Interviewer: How does a nanobody grip a site that mixes greasy side chains with charged groups and exposed backbone?

Designer: It has to cover the nonpolar surface while giving new partners to any polar groups it cuts off from water. That is the problem posed by UPF0225 protein Pnap_0466 from Polaromonas naphthalenivorans. All structures and binding effects here are computed predictions, not measurements.

Interviewer: The target sequence is: MTTPCPCGRTSANSAKPAKTQPLPFFACCGPYLNESVPAPDAHALMRSRYSAFVLQRADYLLATWHASTRPAALDFAPGAKWLGLDVRSHRVLDADHAEVEFVARCREAGRATRLHERSRFVRESERWFYVDGDQF

The starting nanobody is: QVQLVESGGGLVQAGGSLRLSCAASGFTYPIDIMGWYRQAPGKQRELVAAISSDGSTDYADFVEGRFTISRGNAKNTVYLQMNSLSVEDTAVYYCATLTRGIGGVRIRYWGQGTQVTVSS

Structure prediction before any mutation:
């Protein structure tokens, strides 16, 4: 019932004192992945796409990929274990353009791997799409 | 802005030769594998040849030594030299790329295709 959202987003347990707890999937990325609710901004979209990678939801990833860079297919290798997401910044460039910088970590065949990307997002027809990014 | 631009297709007589080219642009990461697939009317798309970044090649059995895949020096360009063509080689030929994402995800792109027609 209260499965933690893969994206690792937290909320305060109470206003005083502030305590953080993992948000459940149904109250975090679940509506975007399962109920066709559009992500309200690039930050929410980025988190939902991370959750989609964890859950191997190629359909969601392709649907939220901007057409100019959208791949034809995604193939998920078995054995990847996702370790977490750290969102470093969210920069709103204008009403239709934003960037999200993040670090995602994965264990693959016993080895830790790391993606540090500043991803670019555009809003078209009231929906946000992932375009591409710079990796560090 | 990811683009795979094929060229070199056309009409050729049986026994003839064609050289296909594909230029890949708009990728932020090195392309691990480039290759050629083909699709004849009413048939499924099938691998013709692939070449990895280390130069290793793979050919479909039906190629029978007639085709050679090569990769441009330090470039995201791939070529397919097609010799001894027969009517059975008539198809749309697609350039393909495979890049690697985090978590072992493989990410595939296709070009628009170029028609090869072999007449008797």
């Amino acid at each position: 019932m209260t499965t933690p959202c893969p994206c690792g987003r937290t909320s305060a347990n109470s206003a005083k004192p502030a305590k953080t707890q993992p948000l459940p999937f149904f109250a975090c990325c679940g509506p975007y992945l399962n109920e066709s609710v559009p992500a309200p901004d690039a930050h929410a979209l980025m988190r939902s796409r991370y959750s989609a990678f964890v859950l191997q939801r190629a359909d969601y990833l392709l649907a939220t990929w901007h057409a100019s860079t959208r791949p034809a297919a995604l193939d998920f290798a078995p054995g990847a274990k996702w370790l977490g997401l750290d969102v470093r910044s969210h920069r709103v460039l204008d009403a239709d353009h934003a960037e999200v910088e993040f670090v995602a970590r994965c264990r693959e065949a016993g080895r830790a791997t790391r993606l540090h990307e500043r991803s670019r997002f555009v809003r078209e027809s009231e929906r946000w799409f992932y375009v591409d990014g710079d990796q560090f | 802005q990811v683009q795979l631009v094929e060229s070199g297709g056309g009409l050729v007589q049986a026994g003839g030769s064609l050289r296909l080219s594909c230029a890949a642009s708009g990728f932020t990461y090195p392309i691990d594998i480039m290759g050629w697939y083909r699709q004849a009317p009413g048939k499924q798309r099938e691998l013709v040849a692939a070449i990895s970044s280390d130069g290793s090649t793979d050919y479909a059995d039906f190629v029978e030594g007639r085709f050679t895949i090569s990769r441009g020096n330090a470039k995201n360009t791939v070529y397919l030299q097609m010799n001894s063509l027969s009517v059975e080689d008539t198809a749309v030929y697609y350039c393909a790329t495979l890049t690697r994402g985090i978590g072992g995800v493989r990410i595939r792109y296709w070009g628009q295709g170029t028609q090869v027609t072999v007449s008797s």

Numbering runs sequentially along each chain, without an antibody scheme. What does R100L, in CDR3, do?

Designer: It is predicted to impair binding severely. Binder Arg100 forms a salt bridge with target Glu108, which leucine cannot make. The mutant has no reliable modelled placement, so the cause is uncertain.

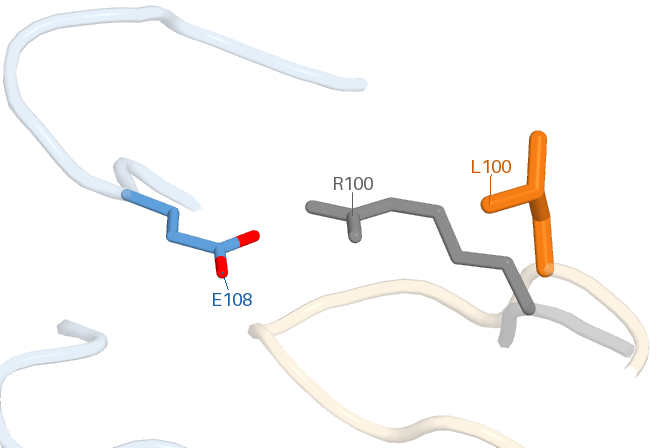
R100L beside target Glu108, with the old side chain gray, the new one orange and target residues blue. Throughout, dashed lines are the polar contacts of just the one model drawn; some don't hold up in repeat predictions, and the text doesn't count them.

Interviewer: And R106K?

Designer: Predicted affinity is slightly higher, making this the current lead. Both residues hydrogen-bond backbone to backbone with target Asp75, so the contacts leave the gain unexplained.

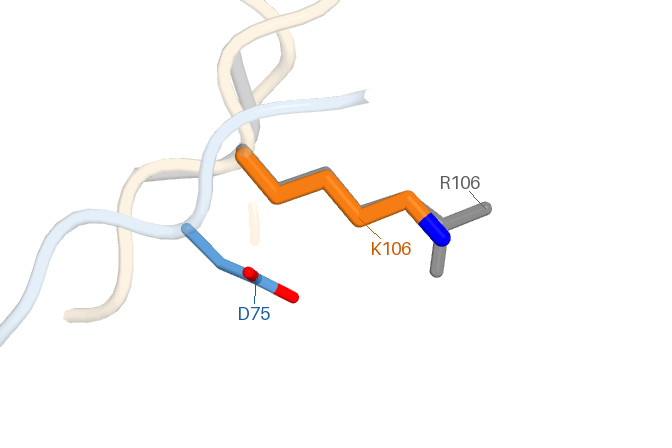
R106K beside target Asp75.

Interviewer: What about R100W on that background?

Designer: Predicted binding is essentially unchanged, and the lead stays. Binder Arg100 has no stable partner in this lead, and tryptophan finds none either. The original salt bridge therefore looks dispensable here.

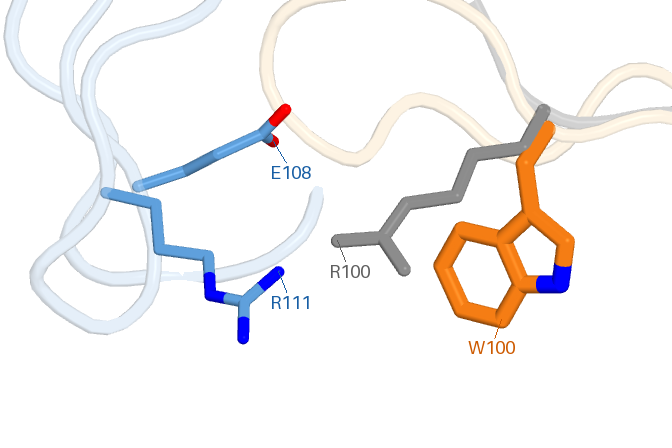
R100W with target Glu108 and Arg111.

Interviewer: How does Y29K/I102M/Y109Q fare?

Designer: It is far inferior by the score and cannot be placed with confidence. In the lead, binder Tyr29 in CDR1 touches target Gln135, while binder Ile102 rests on a patch including target Trp82 and Leu115. Binder Tyr109 lies against target Arg70 and Pro71 and hydrogen-bonds to the Thr69 backbone. No single mutation can be blamed.

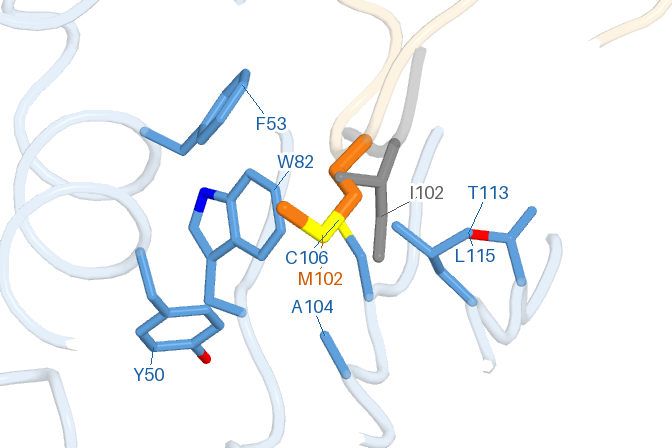
I102M with target residues including Trp82, Cys106 and Leu115.

Interviewer: And G103H/V105S/I107L?

Designer: That is computed to be unfavorable. Binder His103 gains contacts around target Trp82 but loses glycine's backbone hydrogen bond to target Glu108. Binder Ser105 only grazes target Phe53, Leu74 and Phe76, which valine covers, while binder Leu107 keeps isoleucine's contacts and adds target Trp65. Lost nonpolar burial may contribute, though the effects are entangled.

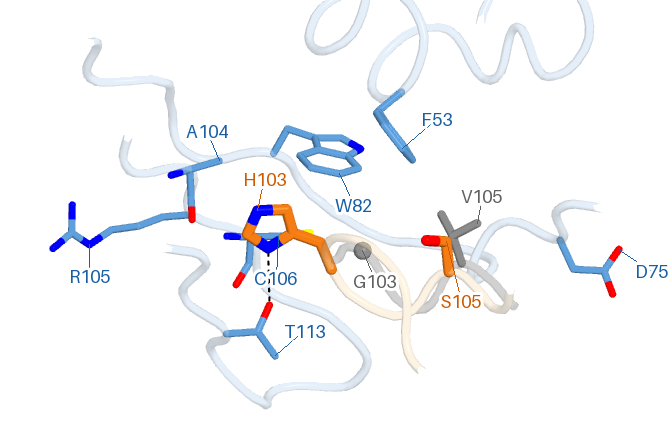
G103H/V105S with target residues including Phe53, Asp75 and Trp82.

Interviewer: What does G103M do alone?

Designer: It is predicted to diminish binding greatly. Methionine reaches target Trp82, Leu115 and their neighbours, but the bond to target Glu108 disappears again. This suggests that the loop needs glycine's small size or flexibility more than added contact.

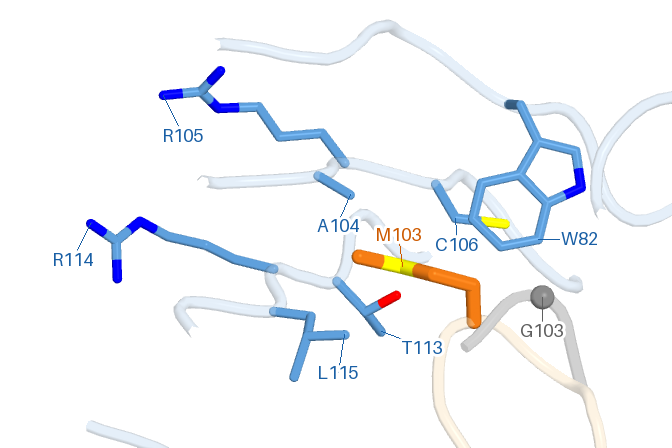
G103M with target residues including Trp82, Cys106 and Leu115.

Interviewer: What about R100K?

Designer: By the score it is about level with the current lead, which stays. Lysine, like arginine, makes no lasting target contact. With both lysine and tryptophan tolerated, leucine's result in the starting design remains unexplained.

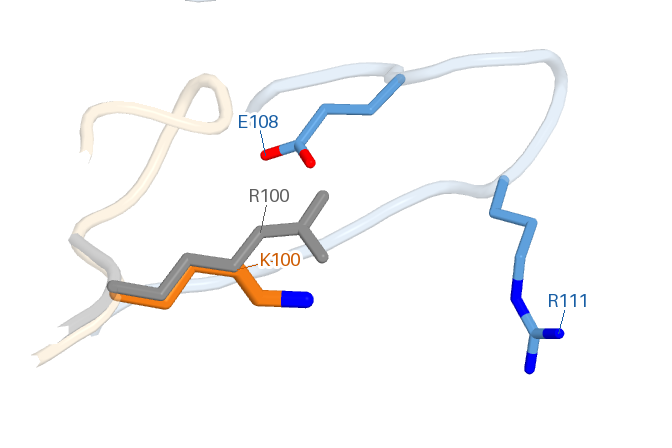
R100K with target Glu108 and Arg111.

Interviewer: And Y109A?

Designer: Predicted affinity is far lower, with no dependable binding arrangement. Alanine removes the ring that lies on target Arg70 and Pro71, and presumably the hydrogen bond to target Thr69. The tyrosine appears to anchor this lead.

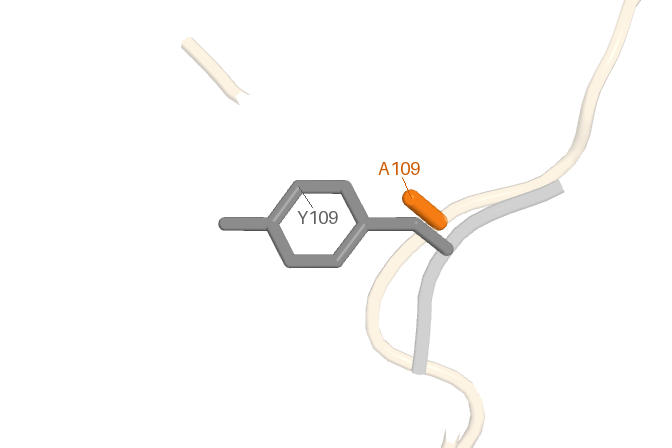
Y109A, with the old binder laid onto the new pose and no target residue close enough to draw.

Interviewer: What happens with I102P/G104A/V105Y?

Designer: It is predicted to improve binding and becomes the current lead. Binder Pro102 keeps target Trp82 and Leu115 from isoleucine's broader footprint. Binder Ala104 trades a backbone bond to target Glu108 for contact with target Phe76. Binder Tyr105 leaves valine's hydrophobic patch and pairs its backbone with target Asp75.

The nanobody also shifts. Its Lys106 moves from target Asp75 onto Trp65, Pro71 and Leu74, and its Val2 releases target Ser68 and Thr69. Its framework Tyr37 now hydrogen-bonds to target Asp75, and its Gly103 to the backbone of target Ala77. The new backbone alignment may explain the gain, but the credit belongs to the combination.

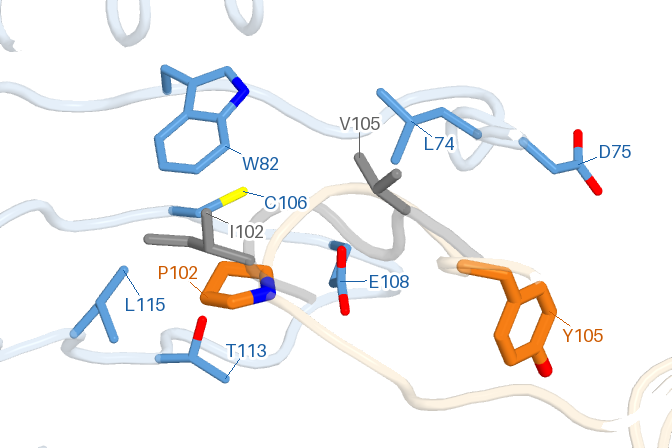
I102P/V105Y with target residues including Asp75, Trp82 and Leu115.

Interviewer: From there, what about P102F/A104F/K106L?

Designer: This mutant is inferior by the score. Binder Phe102 spreads further around target Trp82, binder Phe104 adds target Phe53 and Leu74, and binder Leu106 keeps lysine's partners. Binder Gly103 loses its bond to target Glu108. The two rings might strain the loop despite touching more surface.

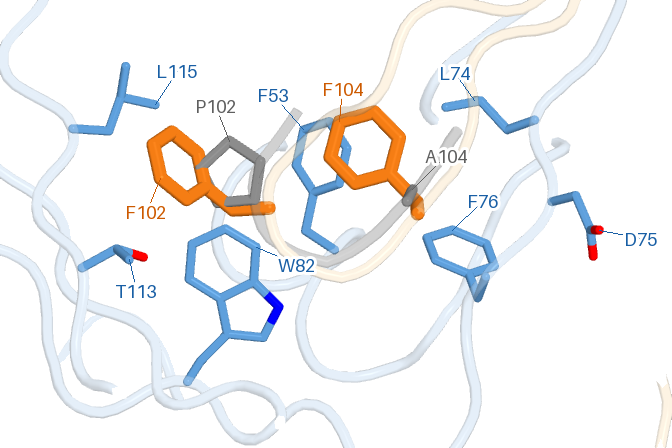
P102F/A104F with target residues including Phe53, Phe76 and Trp82.

Interviewer: And T99V/P102F/K106R?

Designer: It is computed to be roughly neutral, so the lead stands. Binder position 99 has no settled contact either way, and binder Arg106 keeps lysine's partners. Binder Phe102 adds target Ala104 and Cys106, while binder Gly103 again releases target Glu108. Phenylalanine thus seems tolerable, at least in this company.

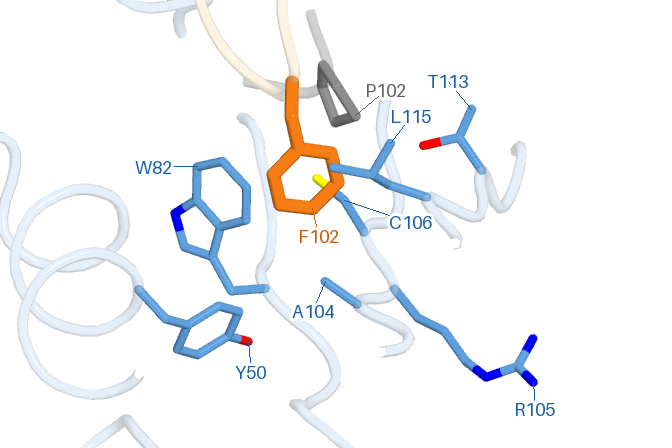
P102F with target residues including Trp82, Ala104, Cys106 and Leu115.

Interviewer: How about P102F/Y105L/K106F?

Designer: It is computed to be strongly unfavorable. Binder Phe102 again broadens its contacts, but the nanobody shifts. Its Leu105 settles on target Phe53, Leu74 and Phe76, while its Phe106 leaves the target's Trp65 patch to pair with the Asp75 backbone. Binder Tyr37 and Gly103 lose target Asp75 and Ala77, respectively. This resembles the earlier alignment, which may account for the loss.

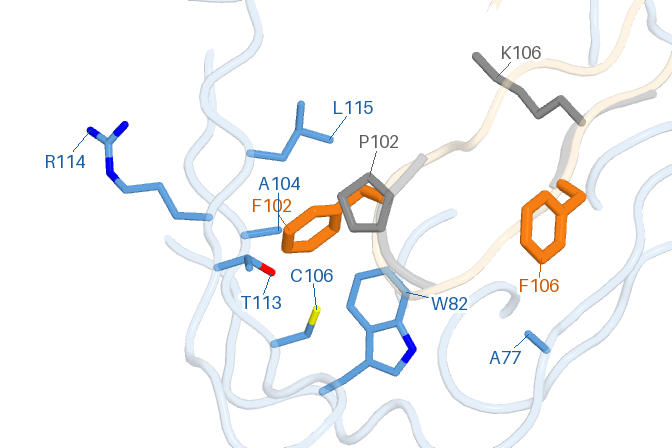
P102F/K106F with target residues including Ala77, Trp82 and Leu115.

Interviewer: What does P102Y do alone?

Designer: It is predicted to impair binding. Tyrosine keeps proline's partners, adds the target's Phe53 and Phe102, and hydrogen-bonds to target Glu117. Binder Gly103 loses target Glu108, but that also happens in the neutral phenylalanine mutant, so it is an incomplete explanation. Accommodating the hydroxyl may carry a cost.

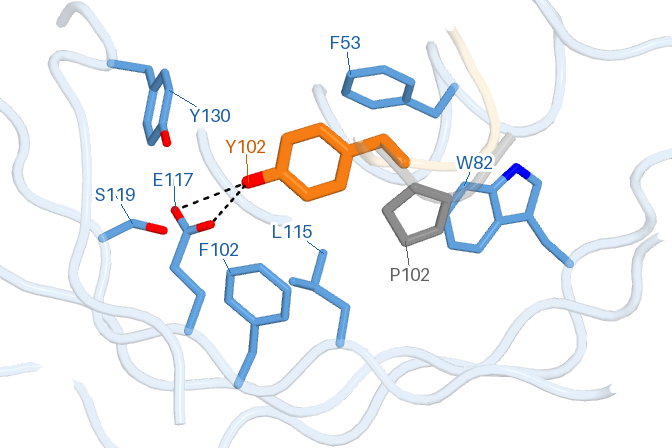
P102Y with target residues including Phe53, Trp82, Phe102 and Glu117.

Interviewer: And K106L by itself?

Designer: It is predicted to boost binding slightly and is kept. Leucine touches the same target Trp65, Pro71 and Leu74, plausibly suiting this nonpolar patch better than charged lysine. Binder Arg108 also gains a hydrogen bond to the backbone of target Thr69. The setback with P102F/A104F/K106L therefore probably involves its phenylalanines.

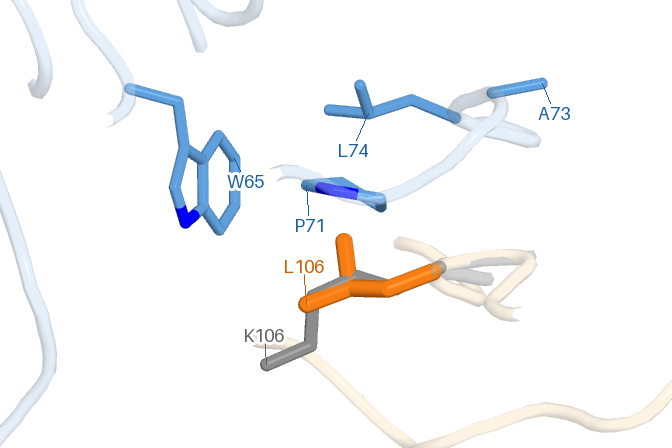
K106L with target Trp65, Pro71, Ala73 and Leu74.

Interviewer: Which design is best overall?

Designer: The one carrying I102P/G104A/V105Y/R106L relative to the start. Its predicted affinity is far higher than the starting nanobody's, and its interface is confidently modelled.

Its sequence is: QVQLVESGGGLVQAGGSLRLSCAASGFTYPIDIMGWYRQAPGKQRELVAAISSDGSTDYADFVEGRFTISRGNAKNTVYLQMNSLSVEDTAVYYCATLTRGPGAYLIRYWGQGTQVTVSS

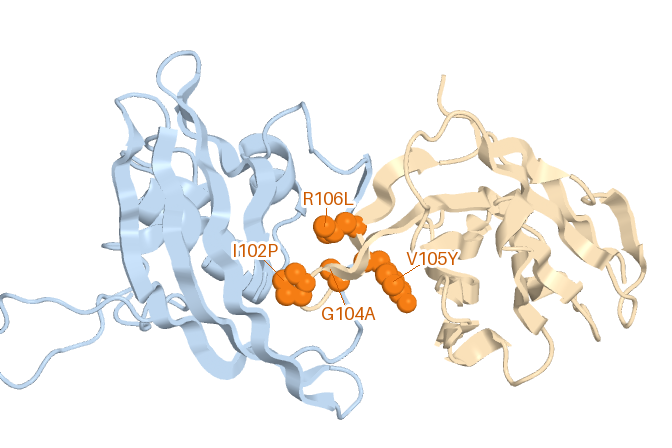
The whole final complex, target pale blue and binder pale orange, with side chains that differ from the start as orange spheres.

Interviewer: So what does this target want from a binder?

Designer: The predictions favor a CDR3 that pairs with the target's backbone: binder Gly103 with target Ala77, binder Tyr105 with target Asp75, and binder Ile107 with target Ala72 and Ala73. Binder Tyr37 and Arg108 add supporting hydrogen bonds.

They also favor modest nonpolar side chains on the greasy patches: proline at binder 102 against target Trp82 and Leu115, alanine at binder 104 against target Phe76, and leucine at binder 106 against target Trp65, Pro71 and Leu74.

Within the binder, they argue against enlarging Gly103, placing tyrosine at 102, combining phenylalanines in this loop or, at least in the earlier alignment, using leucine at 100 or stripping Tyr109. Extra contact alone does not reliably raise predicted affinity.